Researcher: The target is Transcriptional regulatory protein, C terminal, from Bacillota, possibly a single domain of it: MKSNLGIKIDYDSHSVYIDGISIDLTPKEFELLYYFVENEGKILSREQILNRVWGYEYLGSPRTVDTHIYRLRIKLGNKADYINAVWGLGYKFEIKK

The starting nanobody, numbered sequentially along its chain, is: QVQLQESGGGLVQPGGSLRLSCAASGSVSSLDFWGWYRQAPGKQREPVAISFSESDTMYAEPVKGRFTISRDNAQNKVYLQMNSLKPEDTAVYYCWLYRYSTGSDSWGQGTQVTVSS

Backbone model:
């Protein structure tokens, strides 16, 4: 059971906790984490992430997806390996024990 | 295929300093992420510092103000200057490269850092 598995997201309050300790995410980092958690176990392409988090009409570099994922991973600390690149396909979120 | 080789680890007293270095065997693009992770015994590996570019770096909270990552493009190396070391910093430190063009990681074999009185 995952009830105390280290990441808790409260969408209504926009609060994120790692092992019960609040972490500060930017709005983009929060949306990014939430999108991954909603899709646990699924590979999300860079394009899917860009469209969902930055929006369909975003005109900046797709590299912003990669930068934000790795900034988020730093803030996740020992949960960083829950989000991993999948070569040639995108990124996947999986809870690891 | 890039191969990464760490050096500079060792035993140091609390409050001491170490400088880790990592050499890459192939070219590293300005778009690639280069950095350091660490893994303490019985714990999961965690990021320590990442250089997203020469001027864009980020640090894990426990090491902010104490560790500094830097690149040397001429020597194809990345460094981690570790100051004010604490017993909690004891871990195997891994050099890490994320190749933007392929979306894939490369890892060094790791270098041990032990902080003990």

Modeller: All structures here are computed, and every effect on binding is a prediction from them rather than a measurement.

Researcher: What does F52->N do in the nanobody's CDR2?

Modeller: It is predicted to weaken binding greatly. F52 lies against the target's T67, Y70 and R71, and its backbone hydrogen-bonds to R63. With asparagine, no reliable complex emerges. A small polar amide probably cannot replace the broad face that the ring offers this helical surface.

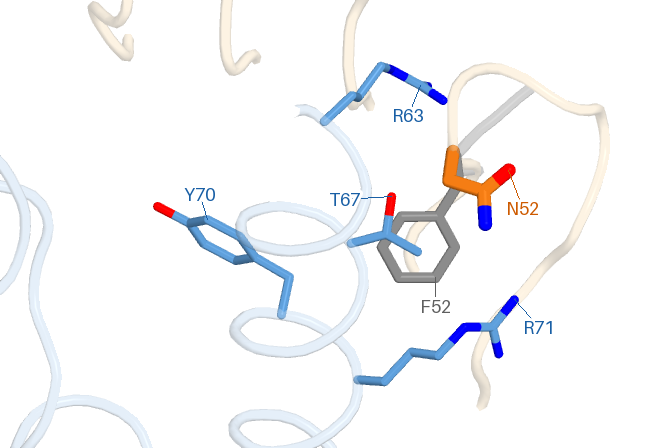
F52->N is overlaid on the baseline pose near target R63, T67, Y70 and R71, with the old side chain gray, the new one orange and target residues blue. Only one of the repeated predictions is pictured each time, with dashes for its possible hydrogen bonds; the discussion ignores those that don't recur across predictions.

Researcher: And F33->V, in CDR1?

Modeller: The calculation strongly disfavors it. F33 covers the target's D66, T67 and Y70, whereas the valine mutant has no dependable pose. Valine is still hydrophobic, but it is short and branched, so it may be unable to span those residues.

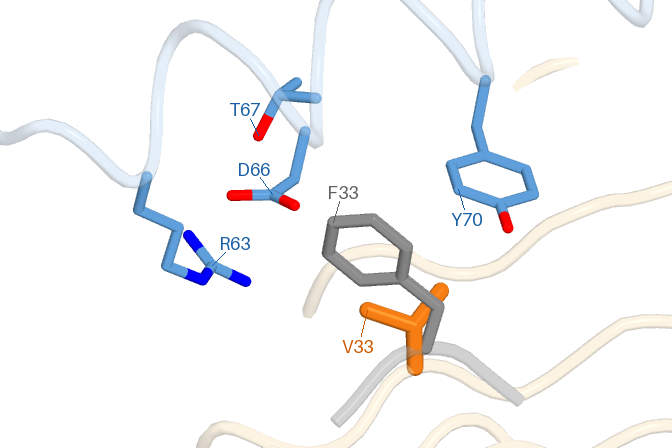
F33->V is placed on the baseline pose beside target R63, D66, T67 and Y70.

Researcher: How does Y100->L fare in CDR3?

Modeller: It is predicted to diminish binding. Leucine touches the target's R63 and D66, as tyrosine does, but the nanobody shifts position. A flat ring may fit along those side chains better than a branched aliphatic group, though the contacts alone do not settle it.

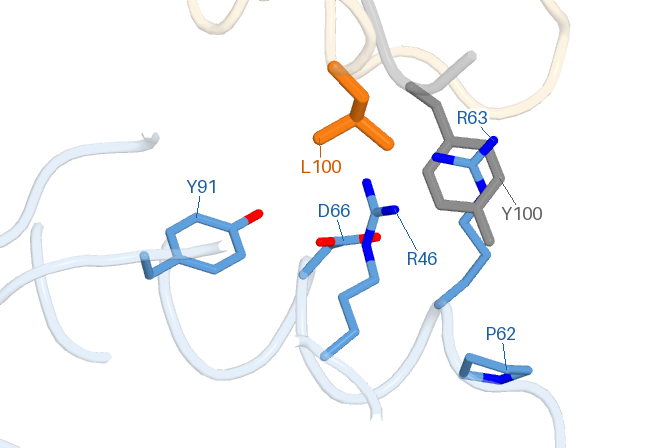
Y100->L is shown with target R46, P62, R63, D66 and Y91.

Researcher: Back in CDR1, what about F33->W?

Modeller: That is predicted to be highly deleterious. The phenylalanine's fit against target D66, T67 and Y70 gives way to an uncertain binding mode. Tryptophan keeps the aromatic character, so its larger double ring may be too bulky or the wrong shape for the space.

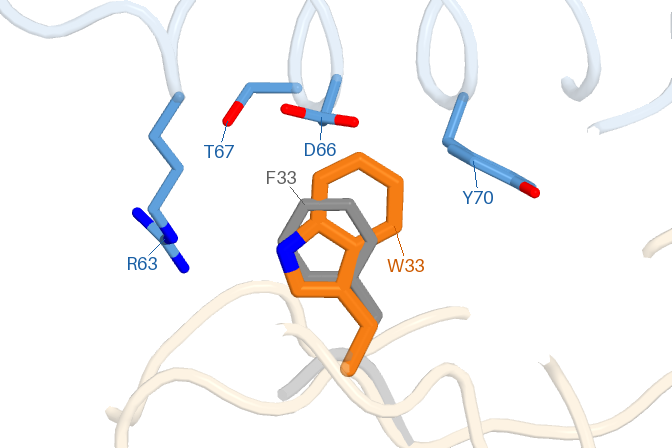
F33->W is superimposed on the baseline pose near target R63, D66, T67 and Y70.

Researcher: Suppose the change is Y100->Q.

Modeller: Predicted binding weakens sharply, and the nanobody cannot be placed with confidence. Glutamine could in principle hydrogen-bond to the target's R63 or D66, on which Y100 rests. Since leucine does less harm, nonpolar surface seems to matter more here than polarity alone.

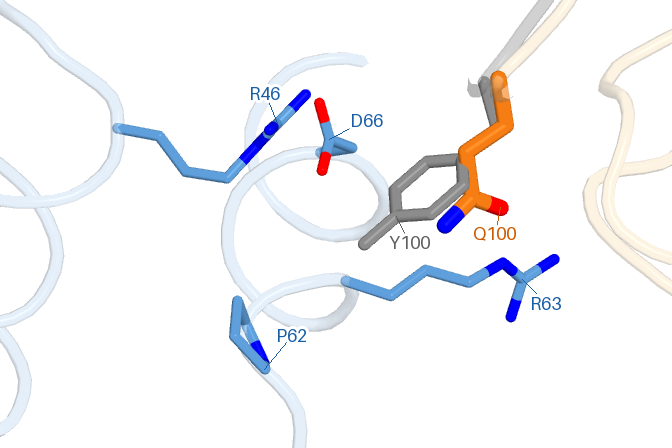
Y100->Q is overlaid on the baseline pose with target R46, P62, R63 and D66.

Researcher: What happens with F33->S?

Modeller: It is heavily disfavored by the calculation, which yields no trustworthy complex. Serine removes nearly all the surface that F33 lays over target D66, T67 and Y70, and a small hydroxyl is unlikely to compensate.

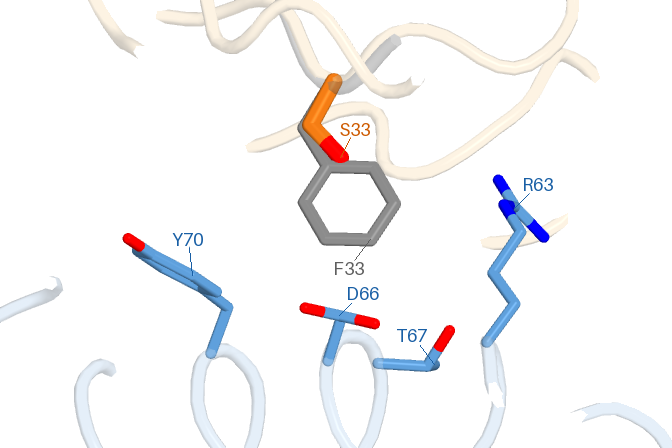
F33->S is drawn on the baseline pose next to target R63, D66, T67 and Y70.

Researcher: How about I50->H, in CDR2?

Modeller: Binding is predicted to diminish greatly. I50 nestles against the target's Y70 and I74, a hydrophobic patch well suited to an aliphatic side chain. The histidine mutant has no well-defined pose, perhaps because its polar ring would be buried there without hydrogen-bond partners.

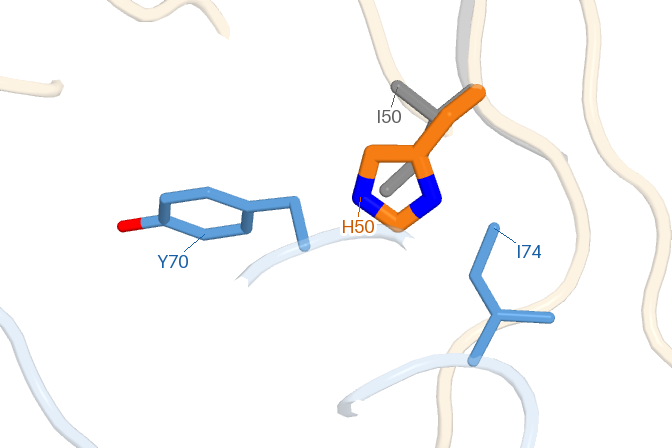
I50->H is placed on the baseline pose beside target Y70 and I74.

Researcher: Staying in CDR2, what does M58->D do?

Modeller: It is predicted to be severely deleterious. M58 contacts the target's R71, I74 and K75, but with aspartate the docking becomes unreliable. Although the arginine and lysine might seem to invite an acid, a short carboxylate could end up beside nonpolar I74, where shedding its water would be costly.

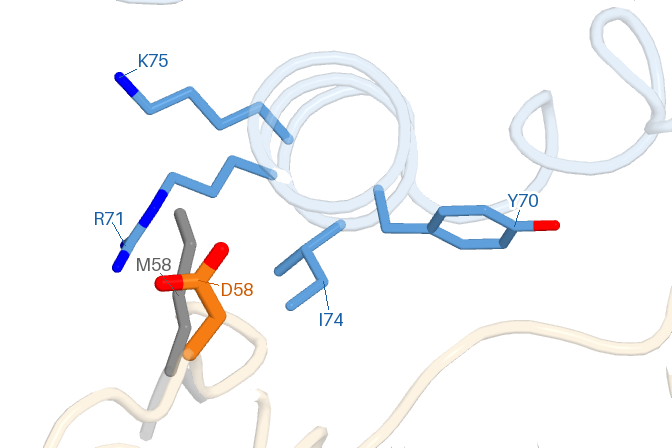
M58->D is superimposed on the baseline pose near target Y70, R71, I74 and K75.

Researcher: And an acid in CDR1, F33->E?

Modeller: The calculation disfavors it by a wide margin and finds no convincing pose. Glutamate gives up the ring's packing on target T67 and Y70 and would bring negative charge near D66. Since valine, tryptophan and serine also fare badly, the common problem is probably losing phenylalanine's particular fit.

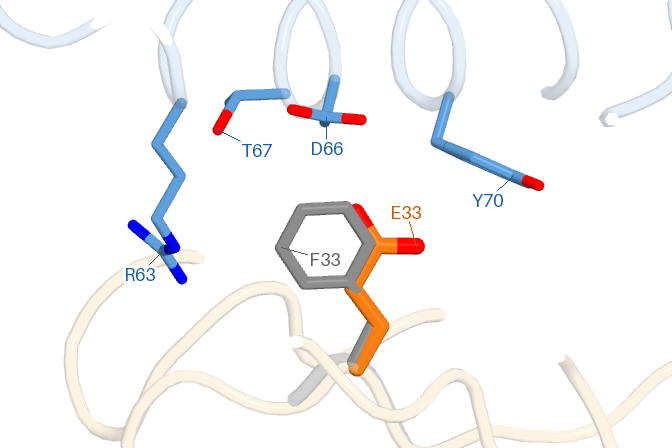
F33->E is overlaid on the baseline pose with target R63, D66, T67 and Y70.

Researcher: What is the prediction for Y100->S?

Modeller: It is predicted to weaken binding drastically, leaving the arrangement of the complex unresolved. Serine keeps a hydroxyl but has little surface to set against target R63 and D66. Together with leucine and glutamine, it suggests that this position needs a sizable, largely nonpolar side chain.

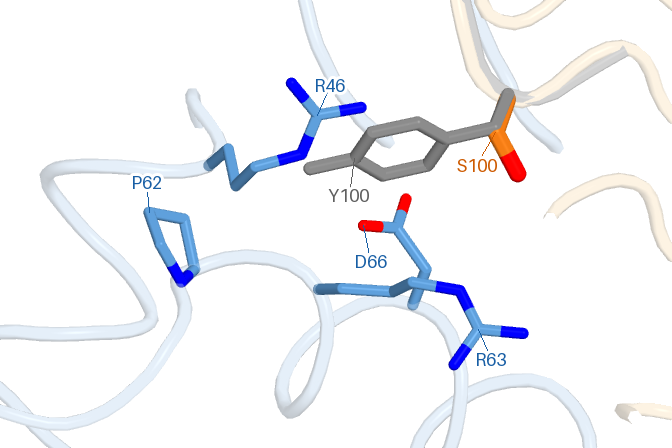
Y100->S is drawn on the baseline pose near target R46, P62, R63 and D66.

Researcher: Further along CDR3, what about S104->L?

Modeller: This change is predicted to boost binding, and the mutant becomes the baseline. Both serine and leucine touch W87, in a loop of the target. The partner is the same, but leucine presumably covers the indole ring with more hydrophobic surface.

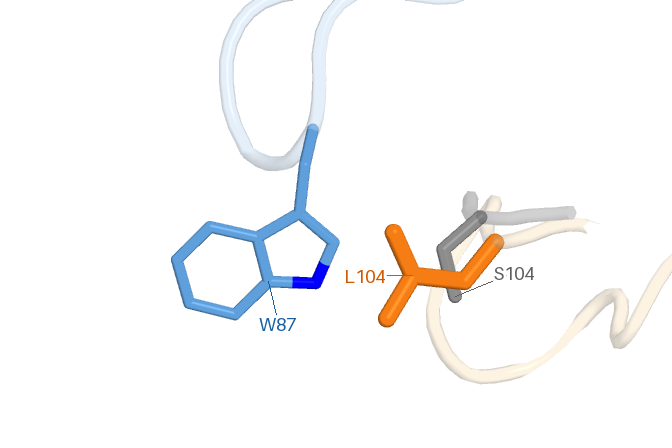
S104->L is shown beside target W87.

Researcher: With L104 in place, how does L31->S fare in CDR1?

Modeller: It is predicted to be about neutral, so the baseline keeps L31. Serine loses leucine's packing on target R63 but retains the backbone hydrogen bond to it. Elsewhere, the salt bridge from the nanobody's framework R45 to target D81 disappears. Neither lost interaction appears to contribute much.

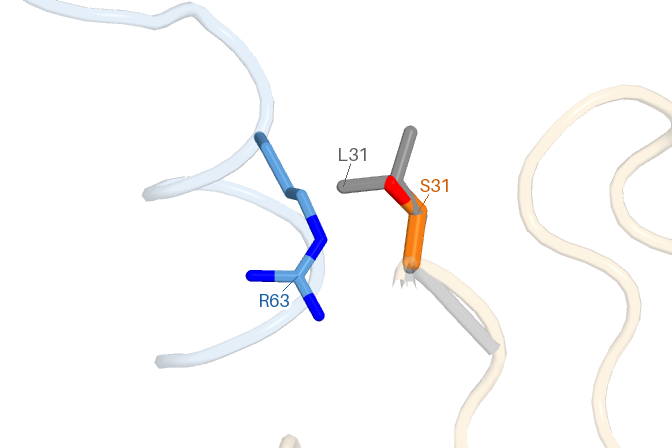
L31->S is shown next to target R63.

Researcher: What does Y98->W do in CDR3?

Modeller: It is predicted to weaken binding, and is not kept. In this baseline, Y98 hydrogen-bonds to the target's R46, D66 and Y91 while leaning on Y70. Tryptophan sits against D66 and Y70 but makes none of those bonds, which suggests that the tyrosine hydroxyl matters. The nanobody also loses the contacts of I50 with target Y70 and of Y100 with target D66, along with its R45 salt bridge.

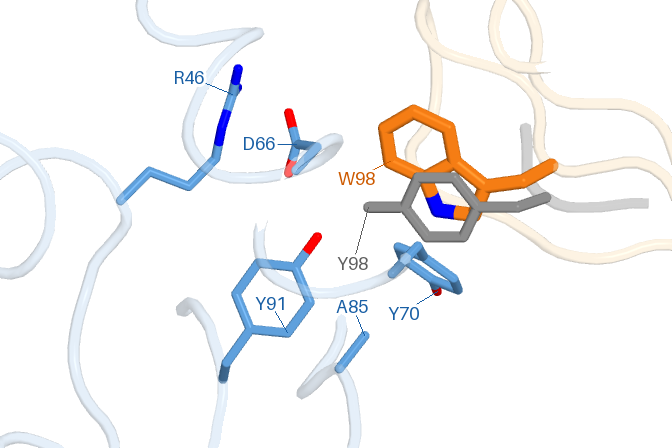
Y98->W is shown among target R46, D66, Y70, A85 and Y91.

Researcher: Returning to CDR2, what about M58->A?

Modeller: The calculation favors it, so A58 joins L104 in the baseline. Alanine still touches target I74 but lets go of R71 and K75. Meanwhile, the nanobody's Y100 gains a hydrogen bond to the backbone of target R63, and its R45 salt bridge is lost. Trimming the methionine may let the nanobody settle differently. It also suggests that aspartate's problem at this position is its charge rather than its shortness.

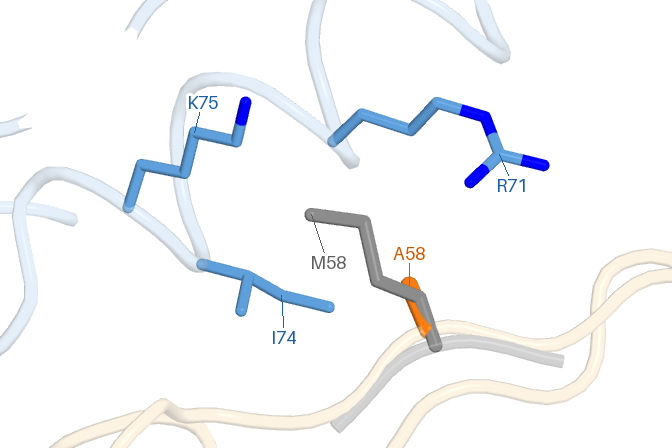
M58->A is shown with target R71, I74 and K75.

Researcher: How does F52->R do on that baseline?

Modeller: Binding is predicted to diminish steeply, with no credible pose. Arginine would replace the ring on target T67, Y70 and R71 with a flexible, positive side chain near R71 and R63. Repulsion may contribute, but uncharged asparagine fares badly too, so loss of aromatic packing is the likelier shared cause.

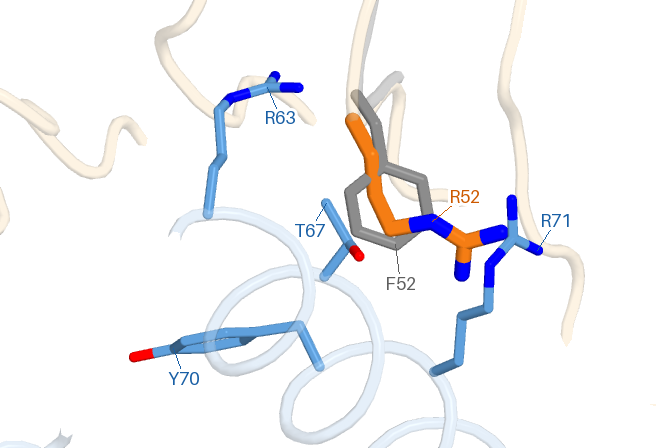
F52->R is overlaid on the baseline pose near target R63, T67, Y70 and R71.

Researcher: And G103->I, in CDR3?

Modeller: It is predicted to strengthen binding and is carried into the baseline. Glycine only grazes the target's R46 and A85, while isoleucine packs against both and reaches the strand residues G90 and Y91. The nanobody's Y98 now presses on target D66, and its Y100 both contacts target R46 and hydrogen-bonds to it through the backbone. Isoleucine seems to fill an empty space and help seat the loop.

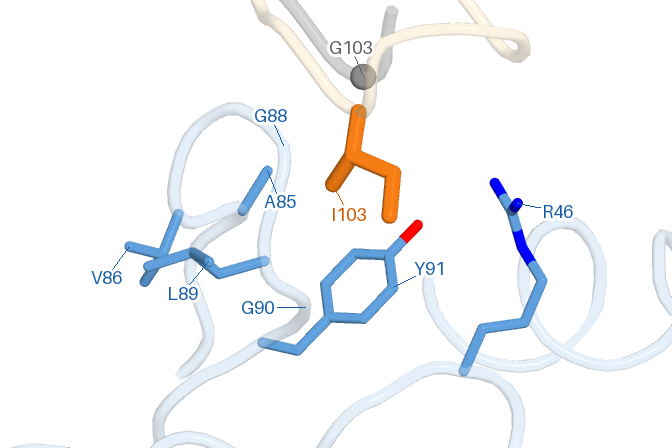
G103->I is shown with target R46, A85, V86, G88, L89, G90 and Y91.

Researcher: What happens with Y98->R?

Modeller: It is predicted to be strongly deleterious. Like tyrosine, arginine contacts target D66 and Y70 and hydrogen-bonds to Y91, and it even forms a salt bridge with D66. However, it puts positive charge close to the target's R46. The nanobody's L31 also loses its hold on target R63, and its Y100 loses the hydrogen bond to that residue's backbone. Repulsion and these losses probably outweigh the new ion pair.

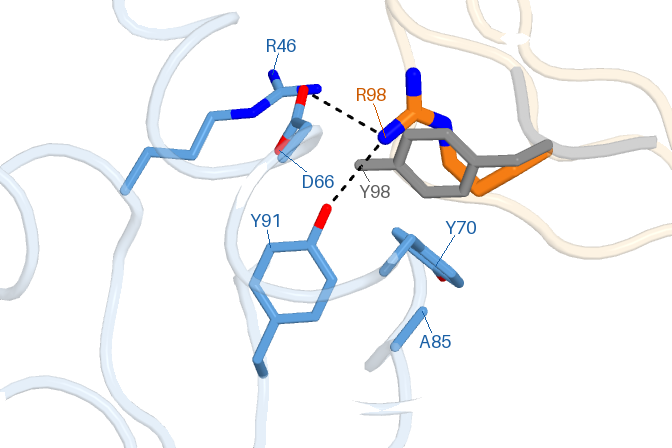
Y98->R is shown among target R46, D66, Y70, A85 and Y91.

Researcher: Which design comes out best overall?

Modeller: The one combining M58->A, G103->I and S104->L. It is strongly favored over the start by the calculation, and its interface is modelled with confidence.

Its sequence is: QVQLQESGGGLVQPGGSLRLSCAASGSVSSLDFWGWYRQAPGKQREPVAISFSESDTAYAEPVKGRFTISRDNAQNKVYLQMNSLKPEDTAVYYCWLYRYSTILDSWGQGTQVTVSS

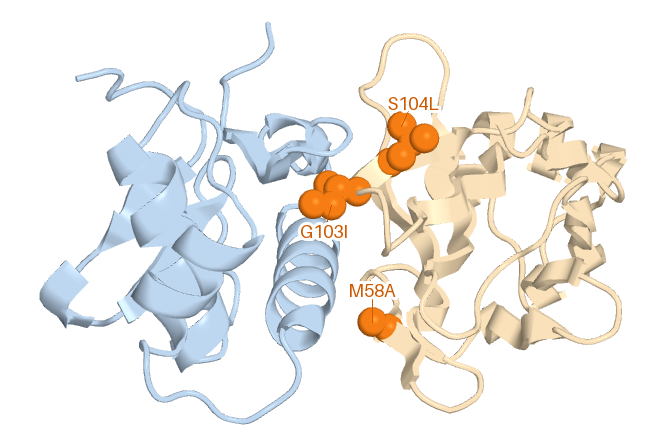
The final complex has the target in pale blue, the nanobody in pale orange and the side chains that differ from the start as orange spheres.

Researcher: So what does this target want from a binder?

Modeller: The predictions favor closely fitted aromatic and hydrophobic side chains over the target's helical face from R63 to I74. On the nanobody, that means phenylalanine at 33 and 52 and isoleucine at 50, all meeting target Y70. Tyrosine is preferred at 98, where it hydrogen-bonds to target D66 and Y91, and at 100, against target R46, R63 and D66. The nanobody's Y37, D56, W96 and D105 also contact this face in the model, but their importance is untested.

The predicted gains come from hydrophobic side chains in CDR3, with I103 beside target A85, G90 and Y91 and L104 on target W87, and from a small nonpolar residue at 58. Position 31 tolerates serine, and the nanobody's R45 salt bridge looks dispensable.

The predictions argue against tryptophan at 33 or 98, smaller or polar replacements for the key rings, and histidine at 50. They also disfavor aspartate at 58 and arginine at 52 or 98: an opposite charge nearby on the target is not enough when other neighbors are nonpolar or carry the same charge.